# Side-chain edits in a minibinder against an ArsR-type helix-turn-helix protein

The target was an HTH arsR-type domain-containing protein: MKNTLEIDAMRESAASVVNIIKSLANTDRLVILCHLAHEELNVSQIEDKTQILQPTLSQQLMMLRKSDVVQTRRDGKQIFYSIKDEKLTIVLNTLYTLYCPNDK

The starting design was a 77-residue minibinder: NKEEEKLESEEDRQQYEIYQFMIENMEQSIDQLEDKIEKLKKSGSDSEELRKAEERLRQYKEYYRRMKREFRRLLNQ

Predicted complex (target, then binder):
Amino acid sequence: MKNTLEIDAMRESAASVVNIIKSLANTDRLVILCHLAHEELNVSQIEDKTQILQPTLSQQLMMLRKSDVVQTRRDGKQIFYSIKDEKLTIVLNTLYTLYCPNDK
Amino acid sequence: NKEEEKLESEEDRQQYEIYQFMIENMEQSIDQLEDKIEKLKKSGSDSEELRKAEERLRQYKEYYRRMKREFRRLLNQ
């Protein structure tokens, strides 16, 4: 049936979206991602901006990396994090616009 | 069994990667905190901020040493 291939493709897309949603379903991870939506940051910069301390910070970054939500770039001794998918940046900005009343 | 061997190897590989990631990030946090402490000493900054930073450095180093011991245990299995 023609619709079998379309349903399989939809399920693959939904799994990817679910992975993104799971990454957002934690306060610390959401705050980290919102900062990364604006700029590439290393671990210390993330720690300073979010006030998330070790080892929690590294645990959350690992979850984001394993979910393929962030990517890394090595510059000497430092590792910089950025959002891998620009579509996620759009989602984060939308969520911020809709749910952050202090800046409206 | 080949399938069983794959699962065991994949679990070991995943745990190895987790420890490596945690250790590397802890090293970066420790280095940056040491740099922050040095800057605070040079600037003559508030002694409360310096004391908090030094206490945090001690806590980070203790966690780092524990993580390295656990990693060595994993490697010796």

The site combined helical target residues, including Val43, Ser44, Glu47 and the stretch from Pro55 to Lys66, with the loop residues Leu53 and Gln54 and strand residues such as Arg74, Ile79 and Tyr81. The binder met it with positions 18 to 32 of its first helix and positions 56, 60 and 63 of its second.

Every structure and every effect on binding described here was computed, and none was measured. Each variant was built on, and compared with, the best design so far, called the working design. All edits were in the binder.

## Ile18→Asn + Phe21→Tyr + Tyr60→Leu

This combination produced much weaker predicted binding, and the variant could not be placed reliably on the target. Ile18 had rested against the target's Met62 and Lys66, Phe21 had covered a patch around Leu61, Met62 and Tyr81, and Tyr60 had hydrogen-bonded to Glu47 and the Gln54 backbone. Leucine cannot make those side-chain bonds, although the loss could not be assigned to any single edit.

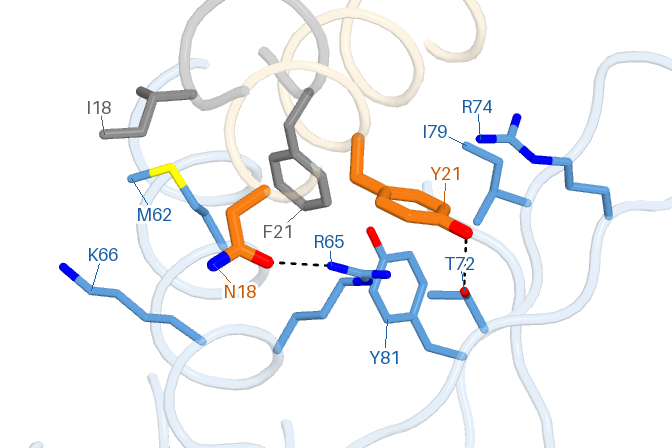
Phe21→Tyr and Ile18→Asn near the target's Met62, Arg65 and Tyr81, with old side chains gray, new ones orange and target residues blue. Here and below, any dashes link polar atoms that lie close in one sampled model; the description keeps to bonds found in a majority of the models.

## Gln28→Ala + Gln32→His + Tyr63→Lys

Relative to the working design, modelled affinity was neither clearly raised nor lowered. Ala28 gave up packing on the target's Val43 but bonded to Ser44 through its backbone. His32 stayed against Ser44 and added a hydrogen bond to Asp48, while Lys63 kept Pro55 and bonded to the Gln54 backbone. These extra polar contacts brought no net gain, and the edits were not kept.

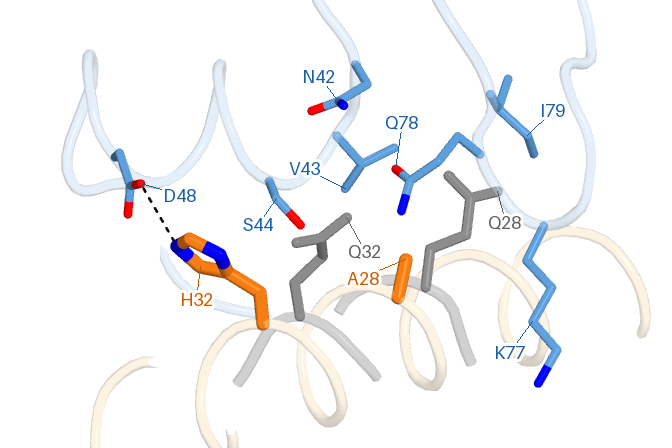
Gln32→His and Gln28→Ala beside the target's Val43, Ser44 and Asp48.

## Met22→Leu

Predicted binding went down. Methionine had lain against the target's Ser58 and Gln59, whereas leucine reached only Ser58. The shorter, branched side chain may have fitted this helical surface less well.

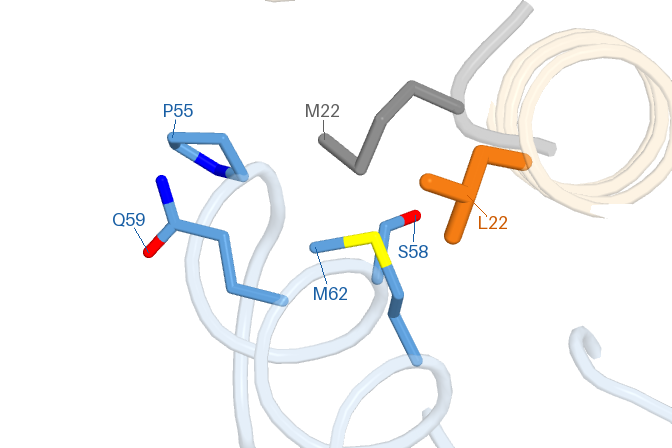
Met22→Leu facing the target's Ser58 and Gln59.

## Tyr60→Arg

The computed interaction suffered badly, leaving no dependable binding arrangement. Arginine might in principle have paired with the target's Glu47. Tyrosine, however, had bonded to both Glu47 and the Gln54 backbone while packing against Gln54, and a flexible, charged chain apparently could not replace that rigid ring and hydroxyl.

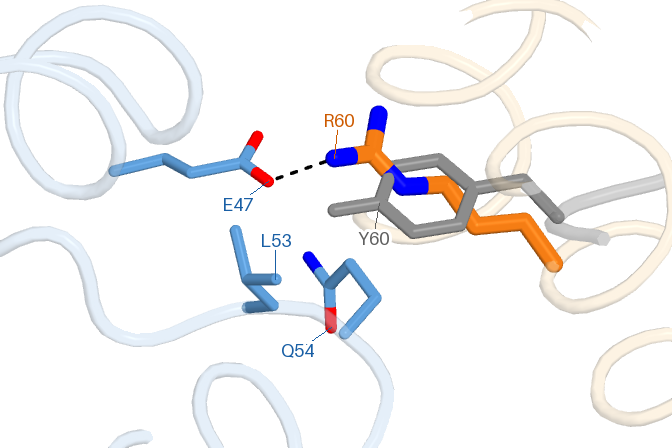
Tyr60→Arg near the target's Glu47, Leu53 and Gln54.

## Tyr63→Ile

This variant was predicted to be a weaker binder than the working design. Isoleucine still touched the target's Pro55, as tyrosine had, but elsewhere the binder's Phe21 lost contact with Ser58. Since lysine had been tolerated here alongside other edits, an aromatic ring did not appear essential; isoleucine's short, branched shape may have been the difficulty.

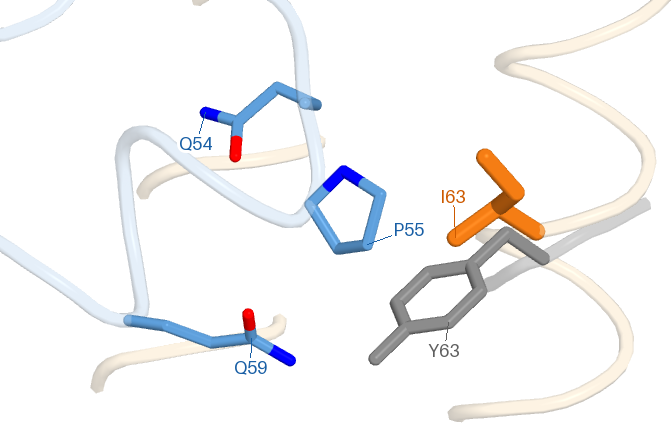
Tyr63→Ile beside the target's Gln54, Pro55 and Gln59.

## Arg56→Leu

The prediction classed this edit as roughly neutral for affinity. Leucine lay against the target's Leu53 just as arginine had, suggesting that the contact needed only a stretch of hydrocarbon and not the charge. The working design retained Arg56.

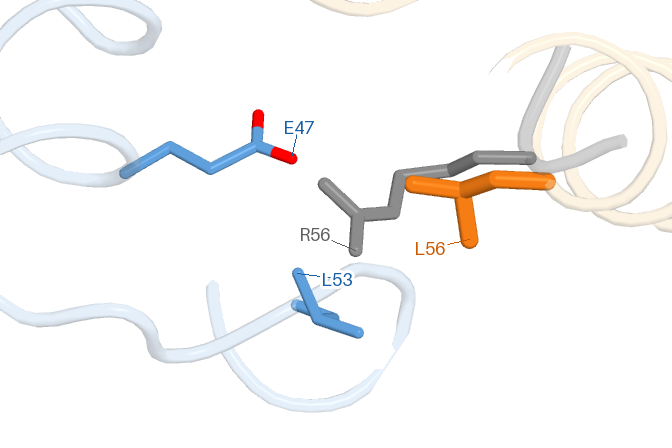
Arg56→Leu near the target's Leu53 and Glu47.

## Glu17→Lys + Ser29→Met + Arg56→Leu

Together these edits yielded far weaker modelled binding and an uncertain placement on the target. Arg56→Leu had been harmless alone, and Glu17 had only grazed the target's Met62. Suspicion therefore fell on Ser29→Met, which put a long nonpolar chain where a small hydroxyl had bonded to Gln54, although the charge reversal at position 17 could not be excluded.

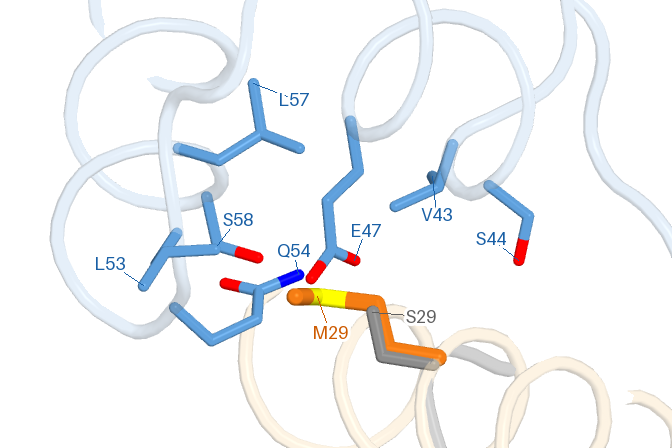
Ser29→Met near the target's Glu47, Gln54 and Leu57, with the variant superimposed on the earlier design's pose.

## Ser29→Gln

Expected affinity was lowered, and again no trustworthy complex emerged. Glutamine can form hydrogen bonds, so polarity alone was seemingly not enough to replace serine against the target's Gln54. The space may have been too tight for a longer side chain.

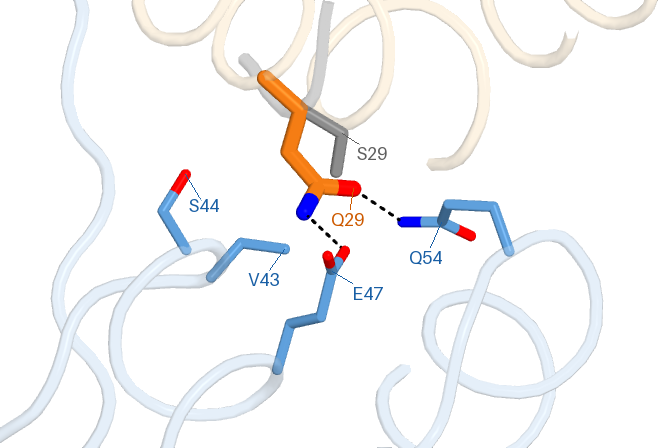
Ser29→Gln among the target's Val43, Ser44, Glu47 and Gln54.

## Phe21→Met + Asn25→Ser + Gln28→Glu

Here predicted binding fell. Met21 kept the target's Arg65 and Tyr81 and reached Thr72, but left Ser58, Leu61 and Met62. Ser25 bonded to Gln54 instead of Ser58, from which the binder's Met22 also withdrew. Glu28 gained hydrogen bonds to Ser44 and the Val43 backbone, yet any benefit was outweighed, perhaps by the thinner packing along the target's helix.

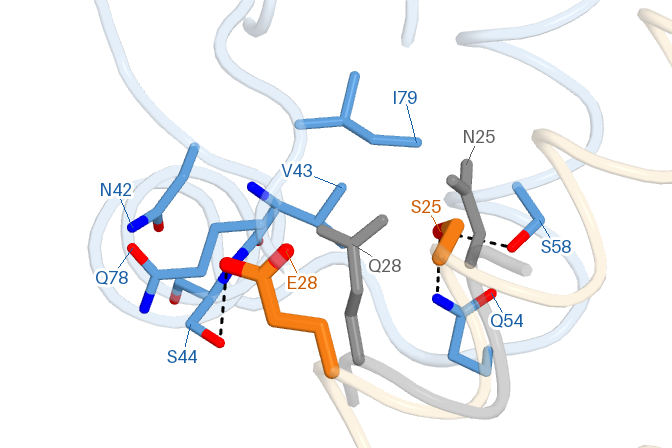
Gln28→Glu and Asn25→Ser near the target's Val43, Ser44, Gln54 and Ser58.

## Phe21→Arg + Met26→Arg + Ser29→Ala

The modelled interaction suffered severely, and the binder's position could not be established. The edits brought a positive charge to the patch bordered by the target's Arg65, added another where Met26 had touched Gln54, and removed the Ser29 hydroxyl. Any of these could have contributed.

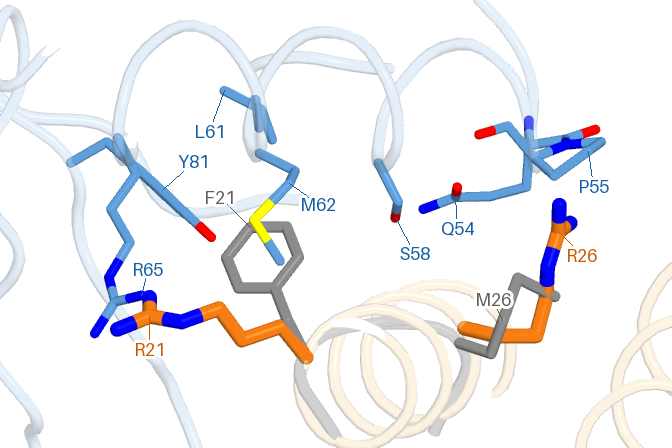
Phe21→Arg and Met26→Arg near the target's Gln54, Met62 and Arg65, with the variant overlaid on the earlier design's pose.

## Glu17→Lys + Met22→Gln + Glu24→Leu

Compared with the working design, this was a poorer binder in the prediction. Lys17 made no lasting contact, and Gln22 only brushed the target's Ser58, Gln59 and Met62. Leu24 packed against Ile79 but forfeited the salt bridge to Arg74. The binder's Phe21 and Asn25 also lost packing on Ser58, and a new bond from its Gln28 to the target's Lys77 backbone evidently did not compensate.

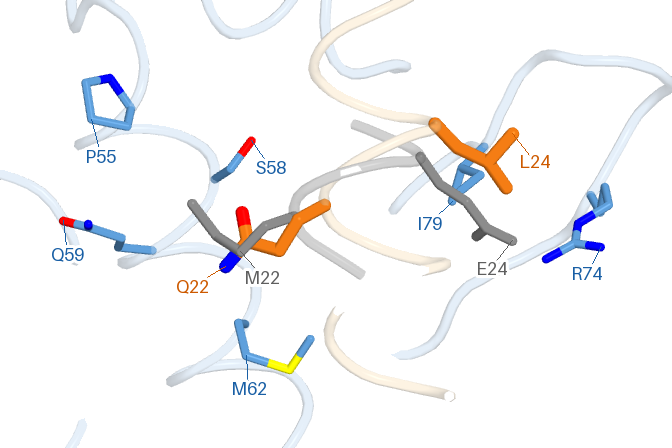
Met22→Gln and Glu24→Leu near the target's Ser58, Gln59, Arg74 and Ile79.

## Gln28→Trp

This edit was computed to enhance affinity, and the variant became the working design. Glutamine had touched only the target's Val43, while tryptophan spread across Asn42, Val43, Lys77 and Gln78 and hydrogen-bonded to Ser44. The broad indole ring probably helped by covering previously unused surface. Elsewhere, the binder's Arg56 gained a salt bridge to Glu47, and its Ser29 lost packing on Gln54.

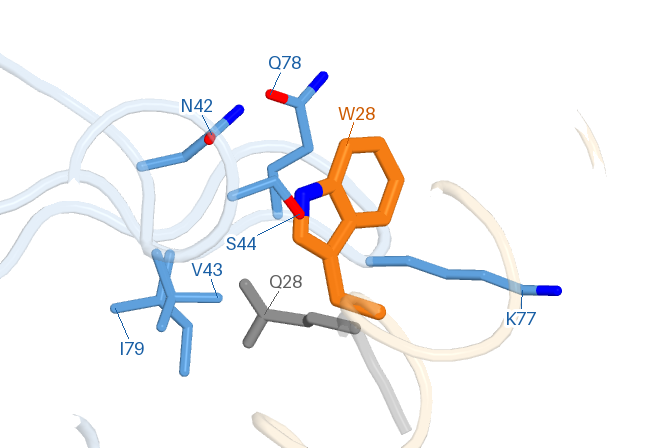
Gln28→Trp against the target's Asn42, Val43, Ser44, Lys77 and Gln78.

## Asn25→Ala + Met26→Phe + Trp28→Glu

The result was much weaker predicted binding, with no credible docked arrangement. Alanine could not make the hydrogen bonds that Asn25 had formed with the target's Ser58 and Tyr81, phenylalanine introduced a rigid ring beside Gln54, and glutamate replaced the broad tryptophan surface. Their separate effects remained unresolved.

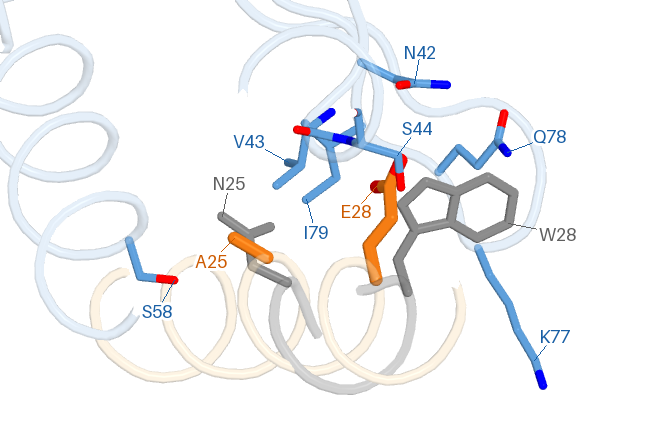
Trp28→Glu and Asn25→Ala near the target's Val43, Ser44, Ser58 and Gln78.

## Tyr60→His

Modelled affinity was sharply lowered, and the complex lost its well-defined geometry. Histidine is aromatic and can form hydrogen bonds, but it is shorter than tyrosine. Taken with the arginine result, this suggested that engaging the target's Glu47 and Gln54 backbone together depended on tyrosine's particular reach and shape.

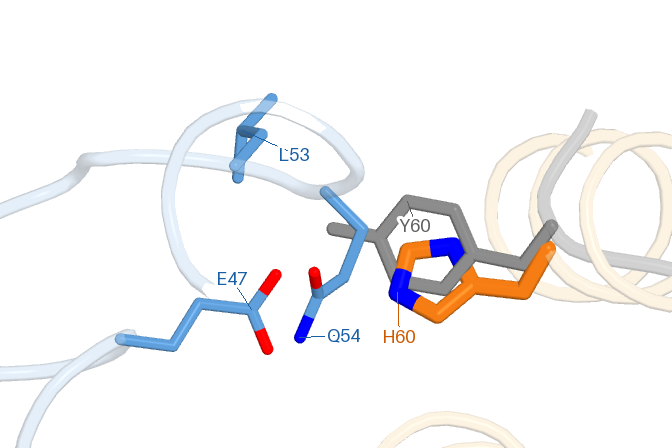
Tyr60→His near the target's Glu47, Leu53 and Gln54.

## Ile18→Gln + Met22→Phe + Asn25→Asp

Predicted binding went up, and all three edits entered the working design. Gln18 kept the target's Met62, touched Lys66 and hydrogen-bonded to Arg65. Asp25 left Ser58 but kept the bond to Tyr81 and packed against that residue and Val43. The binder's Phe21 shifted from Ser58, Leu61 and Met62 toward the strand residues Thr72, Arg74 and Ile79.

Phe22 touched only Ser58, as leucine had, so losing Gln59 did not by itself rule out a gain. The rearrangement as a whole may have fitted better, but no edit could be credited individually.

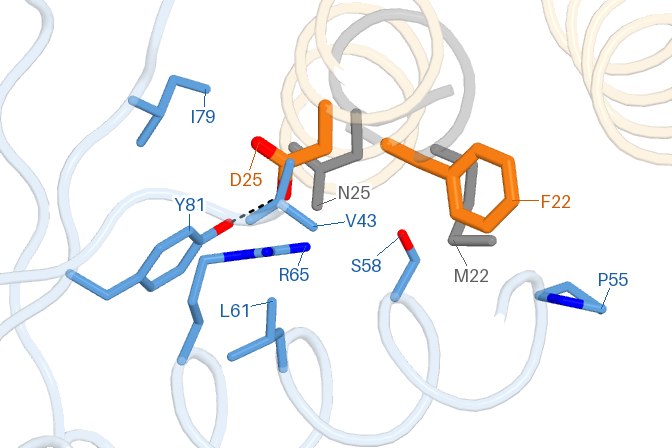
Asn25→Asp and Met22→Phe near the target's Val43, Ser58 and Tyr81.

## Ser9→Pro + Trp28→Glu + Met67→Tyr

The computed interaction benefited, and this variant became the working design. Position 9 stayed clear of the target. Glu28 gave up the target's Asn42 and Lys77 but hydrogen-bonded to Ser44 and Gln78. Tyr67 packed against Pro55 and bonded to Gln59, where methionine had made no steady contact. The binder's Phe22 also gained Gln59 and Met62, and its Gln18 added a backbone bond to Arg65.

Extending the interface through Tyr67 was a plausible source of the gain, though it was not tested alone. Glu28 had also appeared in two weaker variants, so its value remained uncertain.

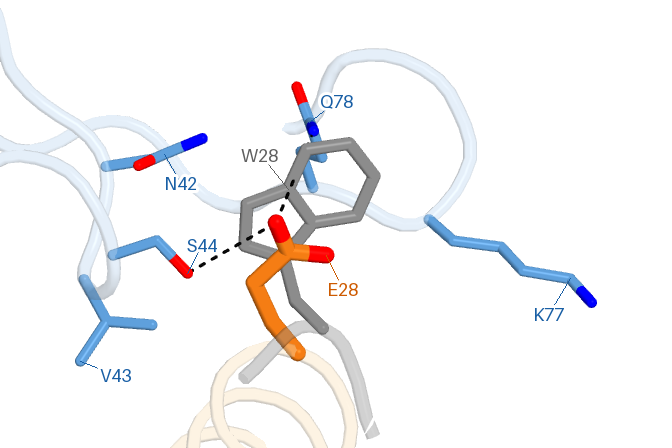
Trp28→Glu beside the target's Val43, Ser44 and Gln78.

## Glu24→Arg + Glu28→Gln + Tyr67→Arg

This variant was predicted to bind far more weakly than the working design, and was discarded. Arg24 turned the salt bridge with the target's Arg74 into a close approach of like charges. Gln28 kept the bond to Ser44 but lost that to Gln78, and Arg67 held neither Pro55 nor Gln59. The binder's Gln18 also loosened from Arg65, and its Phe21 from Arg74. Repulsion and lost contacts probably both mattered.

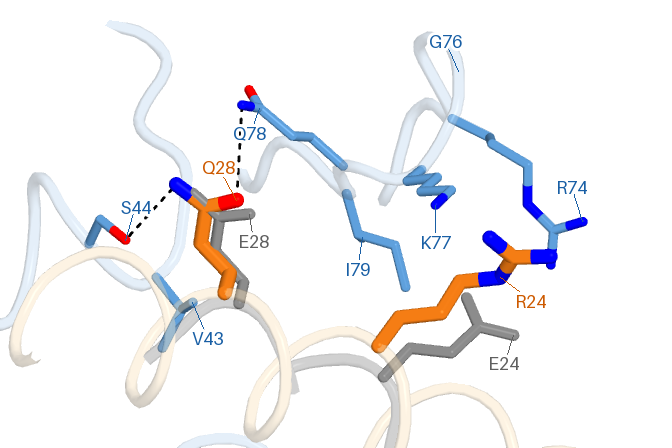
Glu28→Gln and Glu24→Arg near the target's Ser44, Arg74 and Gln78.

## The resulting design and the target's preferences

The best design overall carried Ser9→Pro + Ile18→Gln + Met22→Phe + Asn25→Asp + Gln28→Glu + Met67→Tyr. It had a confidently modelled interface and far stronger predicted binding than the starting design.

Its sequence was: NKEEEKLEPEEDRQQYEQYQFFIEDMEESIDQLEDKIEKLKKSGSDSEELRKAEERLRQYKEYYRRYKREFRRLLNQ

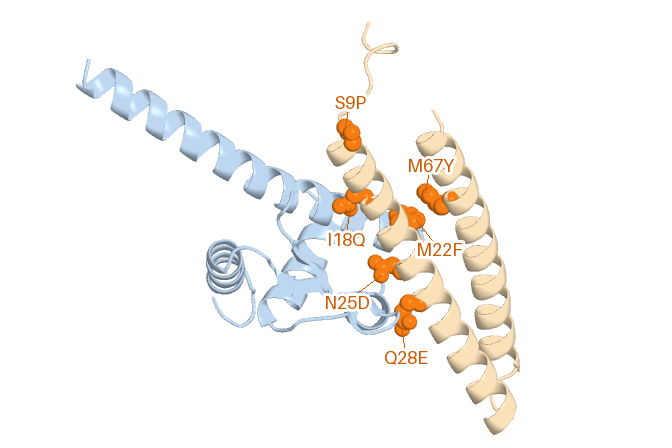
The whole final complex, with the target pale blue, the binder pale orange and side chains that differ from the start as orange spheres.

The predictions most clearly favored tyrosine at binder position 60, spanning the target's Glu47 and Gln54, with a small serine at 29 beside the same residues. They also favored Tyr63 over isoleucine against Pro55, while position 56 accepted either arginine or leucine against Leu53. Position 28 rewarded tryptophan on its own and, in a suitable combination, accommodated a glutamate bonding to Ser44 and Gln78.

On the less direct evidence of combined edits, the predictions favored phenylalanine at binder positions 21 and 22, covering the target's strand and helix surfaces, and Tyr67 reaching Pro55 and Gln59. Polar side chains did well where they had a partner on the target: Gln18 with Arg65, Glu24 with Arg74 and Asp25 with Tyr81. The changes to avoid, by these predictions, were replacing Tyr60, lengthening residue 29, placing leucine at 22 or isoleucine at 63, and probably setting a positive charge opposite the target's Arg65 or Arg74.